Interviewer: The target is a DUF1059 domain-containing protein from Haloferacales: MDRNIVYIGDCLYECGFSVSVGNEDQAVEQLCEHHWDTHRLAIDPLDVSQFLQRRSYHGGRRSTNVSSKGLLS

The starting antibody Fv, numbered sequentially along each chain, is: VH: EVKLVESGEGLVKPGGSLKLSCAASGFTFKYAEMSWVRQTPEKRLDWVAYISLIGSKTYYADTVKGRFTISRDNARNTLYLQMSSLKSEDTAMYYCTRDIPVNERDLTDVWGTGTTVTVSS VL: DIVMTQSQKFMSTSVGDRVSVTCKASQNINNFLAWYQQKSGQSPKVVIYSASNRYSGVPDRFTGSGSGTDFTLTISNVQSEDLAEYFCHQNYTRPTTFGGGTKLEIK

Co-folded model of the target and the binder:
């Protein structure tokens, strides 16, 4: 399952920061670090994991531009 | 019950090395940021090092940068501090600490029991 | 680095009294201030976070106040179990820093 999955998430403040990575824990870490470093908001990693989008490579579409625009929700 | 238990105490000479461990239980370890904080014999508390949820980011106090390495093994619920080039001013009680969000603020809410490092010629 | 100053190293009080421990930051830290209690032979324990919020299980005789640079921990109706050293801690910027501590004694 994880082999073909990209995890996508956007900054809650819509500041343009986005993550798109093949590892869920890495996506959670990057979003948590961004929110504290940029917005001084400590967010619960469990809540972040629930907001991530999953994009499957297996006959799903690829979204190579999602991280720059934050549009996949 | 949330618990943090440090180990690896030692008496070492200046220039020596020591590795500390911290066993964590009672919470989802990979969802907690972790730090090492030390307390000198004069009771001064000094933050030493920080590590992010999966360890992609680490930060060090200037006094230990280049000599200490923080790491974590999330599969074993264990935090580490590798210390090298030890100096007498590194003598302290070393605490493993957990940082979690409380009301959208980072809070150091749990401290371990501590382990003693003594650096003496 | 942000220097946290606790100007009183020792304070003497009696059971039932009201005591205030002060902490001053060298620059504005908003409300990113916590208070820790450390009893002899024990690890520090958080009592106040975000300058004024009591941590879970902390008696309501502990109150925190202040913002910006000047902060106070007040203990009303002091009890014998409140004998401890109290440290303030800022986590506004790295490195996070602690005050030098204030030791509360009952006499």
């Amino acid at each position: 399952m994880d082999r073909n999955i990209v995890y996508i998430g956007d900054c809650l403040y819509e500041c343009g920061f986005s993550v798109s990575v093949g590892n869920e824990d890495q996506a959670v870490e990057q979003l948590c670090e961004h929110h504290w470093d940029t917005h001084r908001l400590a967010i619960d990693p469990l809540d972040v994991s629930q907001f991530l989008q999953r994009r499957s490579y297996h006959g799903g579409r690829r979204s190579t531009n999602v991280s720059s625009k934050g549009l996949l929700s | 019950e949330v618990k943090l238990v440090e180990s690896g105490e030692g008496l070492v000479k200046p220039g020596g090395s020591l590795k500390l461990s911290c066993a964590a239980s009672g919470f989802t370890f990979k969802y907690a940021e972790m730090s090492w904080v030390r307390q000198t014999p004069e009771k001064r508390l000094d933050w030493v090092a920080y590590i992010s949820l999966i360890g992609s980011k680490t930060y060090y106090a200037d006094t230990v940068k280049g000599r200490f390495t923080i790491s974590r093994d999330n599969a074993r619920n264990t935090l580490y501090l590798q210390m090298s080039s030890l100096k007498s001013e590194d003598t302290a009680m070393y605490y493993c600490t957990r940082d979690i969000p409380v009301n959208e603020r980072d809070l150091t809410d749990v401290w371990g029991t501590g382990t003693t490092v003594t650096v003496s010629s | 680095d942000i220097v946290m100053t606790q100007s009183q190293k020792f304070m003497s009080t009696s059971v039932g009294d009201r005591v205030s421990v002060t902490c001053k930051a060298s620059q504005n830290i908003n409300n990113f201030l916590a208070w820790y209690q450390q009893k002899s032979g024990q690890s520090p324990k958080v009592v106040i976070y975000s300058a004024s919020n009591r941590y879970s299980g902390v008696p309501d005789r502990f109150t925190g106040s202040g913002s910006g640079t000047d902060f106070t921990l007040t203990i009303s109706n002091v009890q014998s179990e409140d004998l401890a050293e109290y440290f303030c801690h800022q986590n506004y910027t790295r490195p996070t820093t602690f005050g030098g501590g204030t030791k509360l004694e009952i006499k």

Designer: Every structure here, and every gain, loss or tie, is a computed prediction rather than a measurement.

Interviewer: With the start as our reference, what comes of heavy-chain P101A and E104S plus light-chain P95V?

Designer: The variant ranks better and becomes the reference. Heavy-chain A101 still rests against target A42 and I43, though no longer D44. Heavy-chain S104 gives up target L41 but keeps the backbone-to-backbone hydrogen bond with A42. Light-chain position 95 makes no lasting contact either way, but neighbouring R94 gains a salt bridge to target E33. Shedding a negative charge may suit this acidic surface, although no substitution is tested alone.

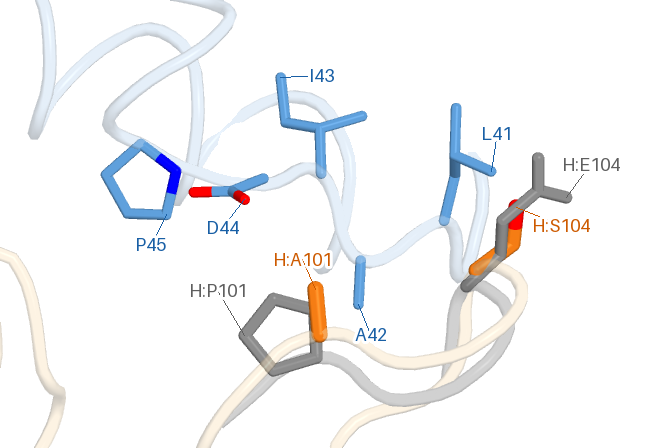
Heavy-chain P101A and E104S beside target L41 to P45, with old side chains gray, new ones orange and target residues blue. Dashes in these pictures mark polar contacts in a single prediction; the text follows the consensus of the predictions, so the two can differ.

Interviewer: What about heavy-chain G55A with light-chain F32L?

Designer: That ranks far worse. Heavy-chain positions 55 and 56 lose their backbone hydrogen bonds to target E29, and heavy-chain Y50 loses its bond to target E33. Light-chain L32 keeps target W36 but lets go of R40. Glycine may permit a loop shape that alanine resists, though the missing aromatic ring could also matter.

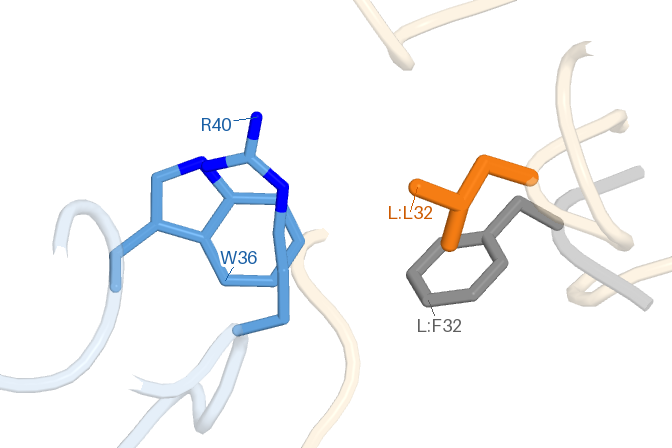
Light-chain F32L beside target W36 and R40.

Interviewer: And heavy-chain K30R, S52N and S56K?

Designer: Together they rank far worse. Heavy-chain R30 keeps the salt bridge to target D25 but not the packing, and heavy-chain N52 still bonds to target E29. Heavy-chain K56 merely lies against E29, where serine bonded through both backbone and side chain. Opposite charge, it seems, may not replace well-placed hydrogen bonds.

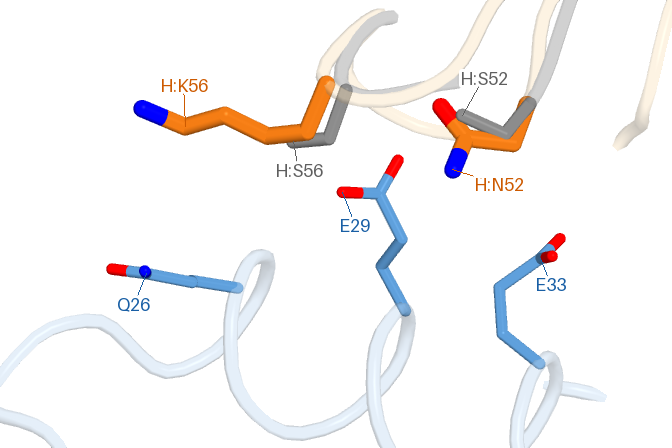
Heavy-chain S52N and S56K with target Q26, E29 and E33.

Interviewer: How do heavy-chain G55K and D106G fare?

Designer: They rank far worse, and the antibody cannot be placed reliably on the target. In the reference, heavy-chain G55 bonds to target E29, while heavy-chain D106 only grazes target W36 and A42. Replacing G55 again accompanies a large drop, so I suspect that substitution more.

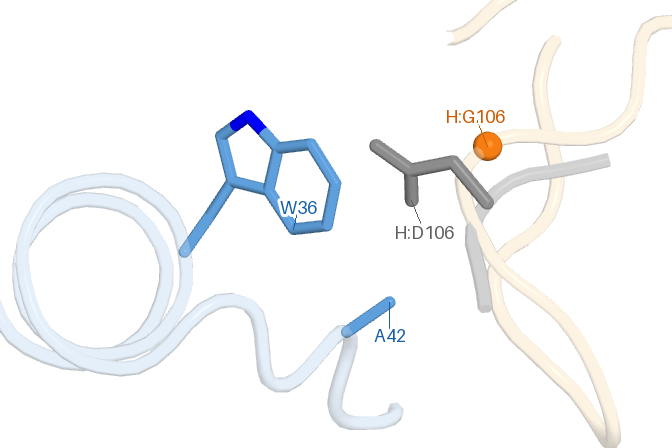
Heavy-chain D106G near target W36 and A42.

Interviewer: What happens with heavy-chain A101P, S104G and D106L?

Designer: The ranking is about the same, so the reference stays. Proline regains target D44, glycine keeps the backbone bond to A42, and leucine settles against A42. Heavy-chain R105 also engages target W36 and R40. Losses may offset this, including the bond from heavy-chain G55 to target E29 and the contact of light-chain F32 with W36.

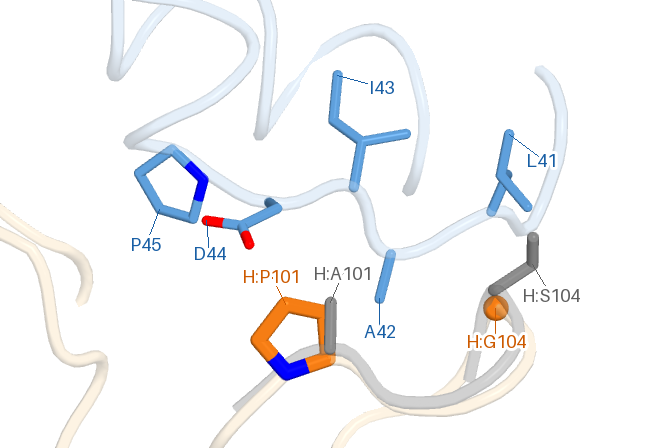
Heavy-chain A101P and S104G along target L41 to P45.

Interviewer: Where do heavy-chain S52Y and S104D land?

Designer: They rank far worse, with no dependable model of the complex. The reference has heavy-chain S52 bonded to target E29 and heavy-chain S104 to target A42. Tyrosine may crowd the first site, or aspartate may bring unwelcome charge to the second.

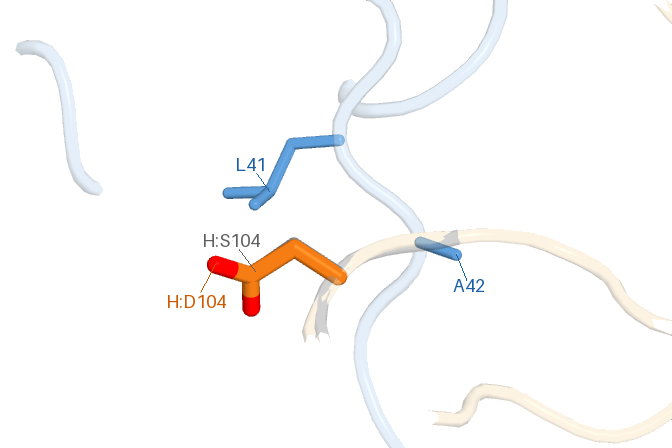
Heavy-chain S104D beside target L41 and A42.

Interviewer: What of heavy-chain L53D and R105T?

Designer: This variant also ranks far worse, and its placement is uncertain. Heavy-chain L53 normally lies against target E29 and P45, whereas heavy-chain R105 just brushes target R40 and A42. Putting a carboxylate where a hydrophobic side chain meets E29 is the likelier problem.

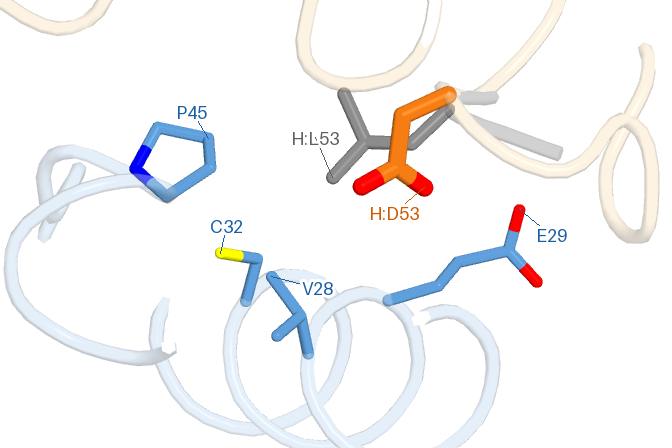
Heavy-chain L53D, overlaid on the reference pose, with target V28, E29, C32 and P45.

Interviewer: And heavy-chain K30R, Y50N and L53H?

Designer: That combination ranks far worse. Arginine keeps only the salt bridge to target D25, asparagine loses tyrosine's bond to target E33, and histidine holds E29 but leaves P45. The heavy-chain S56 backbone bond to target E29 and the heavy-chain K57 salt bridge to target D37 also disappear. The losses are too scattered to blame on one substitution.

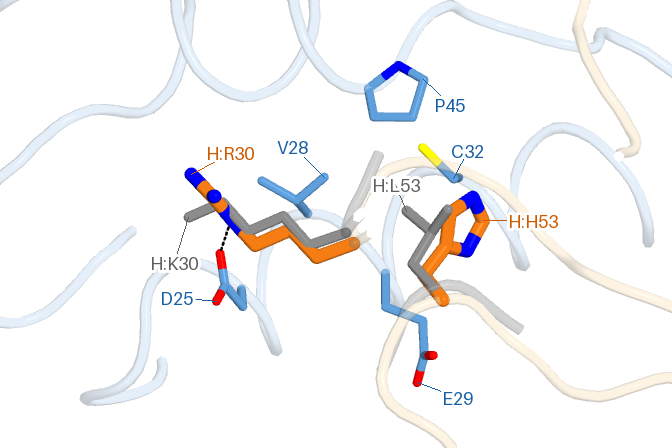
Heavy-chain L53H and K30R with target D25, V28, E29, C32 and P45.

Interviewer: How does heavy-chain D106Y with light-chain T93N compare?

Designer: It ranks better, and both substitutions join the reference. Tyrosine packs against target W36 and A42, which aspartate hardly reached. Light-chain N93 skims target R40, where threonine had no stable contact. Covering a nonpolar patch with an aromatic ring while removing an acid plausibly explains the gain, which comes despite heavy-chain S56 losing its backbone bond to target E29.

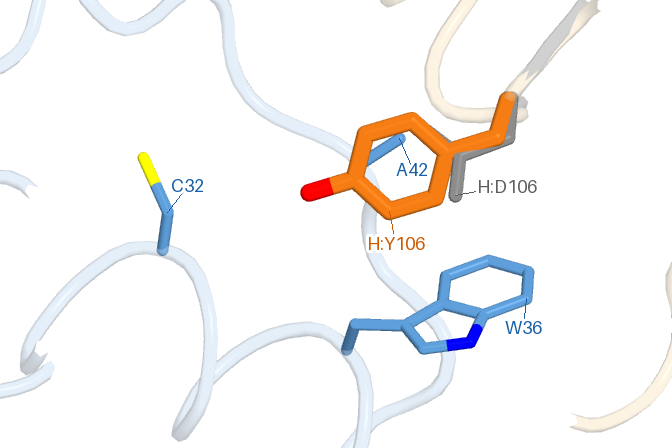
Heavy-chain D106Y with target C32, W36 and A42.

Interviewer: What about heavy-chain I54E with light-chain F32Y and R94M?

Designer: The variant ranks far worse and yields no trustworthy pose. In the reference, heavy-chain I54 lies on target D25, Q26 and E29, so glutamate there may be repelled. Methionine cannot reproduce the salt bridge from light-chain R94 to target E33. The effect of tyrosine's added hydroxyl near target W36 and R40 is unknown.

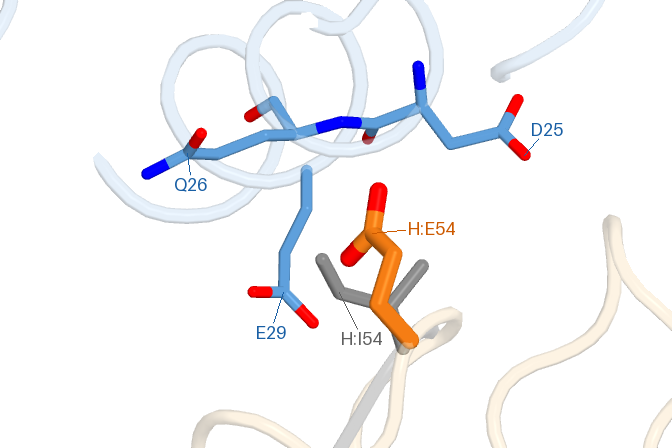
Heavy-chain I54E, overlaid on the reference pose, with target D25, Q26 and E29.

Interviewer: And heavy-chain Y31W with light-chain N93D and R94F?

Designer: Those rank far worse, again without a reliable complex. Tryptophan may fit poorly where tyrosine meets target P45 and L46. The light chain meanwhile gains an acid and loses the arginine that pairs with target E33, probably an unfavorable shift against this surface.

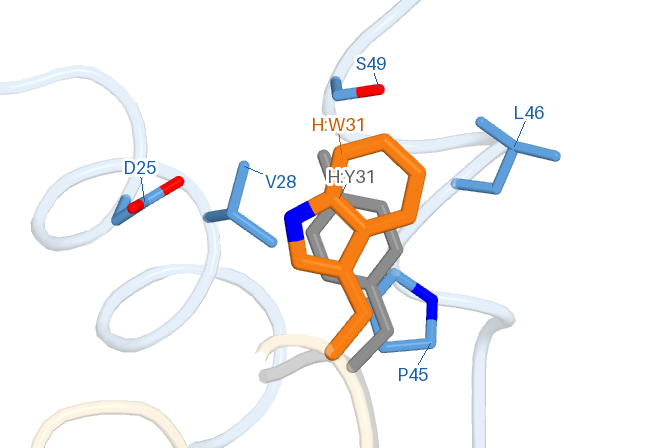
Heavy-chain Y31W, overlaid on the reference pose, near target D25, V28, P45 and L46.

Interviewer: What do heavy-chain Y31M and light-chain Y92D and N93K do?

Designer: They rank far worse, and the antibody moves on the target. None of the new residues holds a contact, so the packing on target P45 and L46 and the backbone bond to R40 are gone. Light-chain F32 leaves target W36 and R40, and light-chain R94 loses its salt bridge. With the pose altered, the contacts cannot identify the cause.

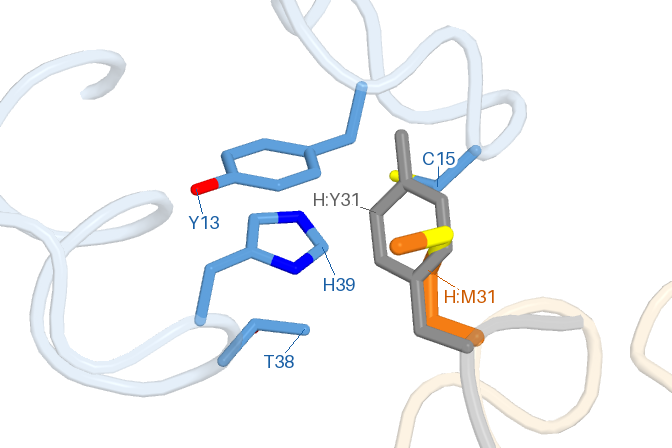
Heavy-chain Y31M, with the reference antibody overlaid on the new pose, near target Y13, C15, T38 and H39.

Interviewer: How about heavy-chain A101D and Y106V with light-chain R94H?

Designer: That ranks far worse, leaving the pose unresolved. Aspartate puts charge where alanine meets target A42 and I43, valine removes the ring lying on W36 and A42, and histidine is a shorter, mostly neutral replacement for the arginine paired with target E33. Any of these could contribute.

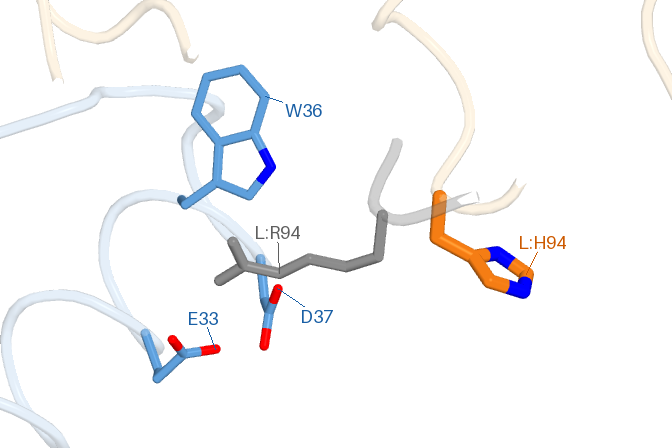
Light-chain R94H, overlaid on the reference pose, with target E33, W36 and D37.

Interviewer: What comes of heavy-chain Y31R, T58A and R105Q?

Designer: This variant ranks better, and all three carry forward. Heavy-chain R31 keeps tyrosine's contacts with target P45 and L46, adds packing on D25 and V28, and forms a salt bridge with D25. Heavy-chain position 58 has no regular contact before or after, and Q105 only grazes target A42. The heavy-chain S56 backbone bond to target E29 also returns. Arginine looks the likeliest contributor, since its long stem suits nonpolar neighbours and its tip suits an acid, but it is not tested alone.

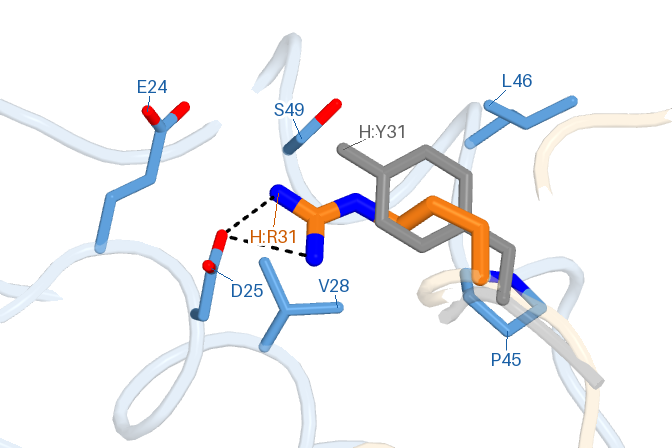
Heavy-chain Y31R among target D25, V28, P45 and L46.

Interviewer: And heavy-chain R31D with Y106L?

Designer: The pair ranks worse. Aspartate retains only target P45, losing D25, V28 and L46, while leucine still covers W36 and A42. The light chain also loses some contact with target R40. Reversing the charge near D25 seems the simplest explanation, though leucine may share the cost.

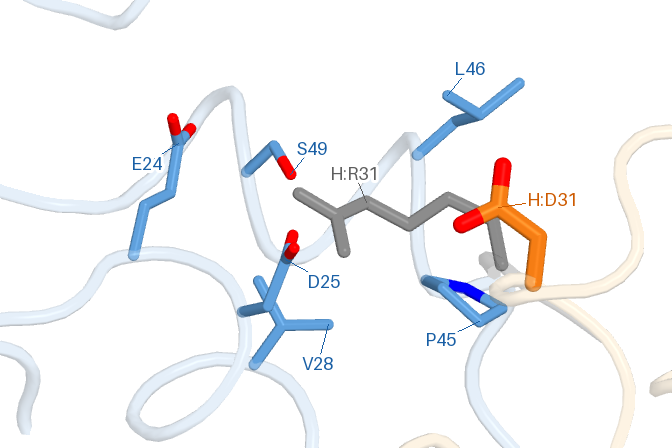
Heavy-chain R31D among target D25, V28, P45 and L46.

Interviewer: Where does heavy-chain Y50V with light-chain Y92S fall?

Designer: It ranks roughly level, and the reference is kept. Valine loses tyrosine's hydrogen bond and packing with target E33, and heavy-chain K57 loses target E33 and D37. Light-chain S92 no longer packs against target R40 but preserves the backbone bond. The lost contacts appear dispensable in this setting.

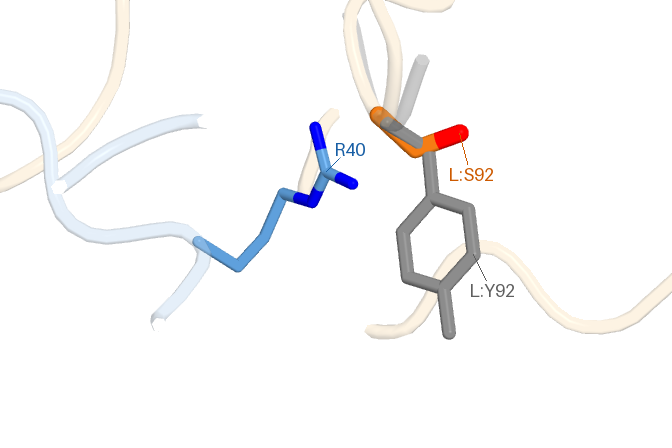
Light-chain Y92S beside target R40.

Interviewer: Which design is best overall?

Designer: The one carrying heavy-chain Y31R, T58A, P101A, E104S, R105Q and D106Y with light-chain T93N and P95V. It ranks far better than the start, and its interface is confidently predicted. Its sequence is: VH: EVKLVESGEGLVKPGGSLKLSCAASGFTFKRAEMSWVRQTPEKRLDWVAYISLIGSKAYYADTVKGRFTISRDNARNTLYLQMSSLKSEDTAMYYCTRDIAVNSQYLTDVWGTGTTVTVSS VL: DIVMTQSQKFMSTSVGDRVSVTCKASQNINNFLAWYQQKSGQSPKVVIYSASNRYSGVPDRFTGSGSGTDFTLTISNVQSEDLAEYFCHQNYNRVTTFGGGTKLEIK

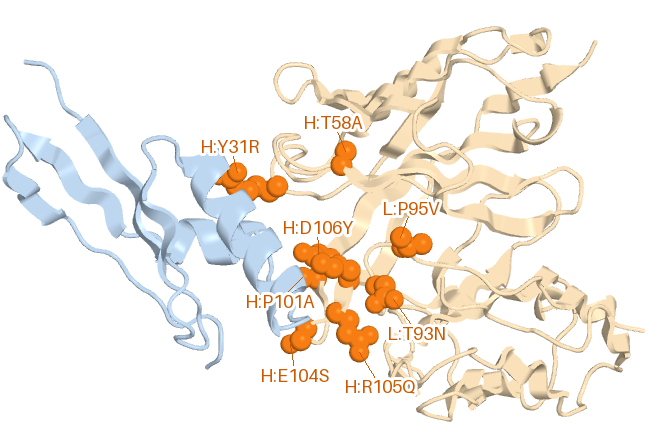
The whole final complex, with the target pale blue, the antibody pale orange and side chains that differ from the start as orange spheres.

Interviewer: So what does this target want from a binder?

Designer: The predictions favor positive charges and hydrogen-bond donors along its acidic helix, with nonpolar packing alongside. Because substitutions come in groups, each preference is an inference.

Target E29 is cradled by heavy-chain residues 52 to 56, which favor small S52, G55 and S56 around hydrophobic L53 and I54. Target D25 favors heavy-chain K30 and R31, the latter also reaching V28, P45 and L46. Target E33 and D37 pair with light-chain R94, and every variant replacing that arginine ranks far worse.

Around target W36, R40 and A42, the predictions favor light-chain F32 and a large side chain such as tyrosine at heavy-chain 106, with alanine or proline at heavy-chain 101. Heavy-chain 104 and light-chain 92 bond through their backbones and appear to accept small side chains, while heavy-chain 50 can do without its ring.

The main things to avoid are acids at heavy-chain 31, 53, 54, 101 and 104, and extra bulk at the small positions surrounding target E29.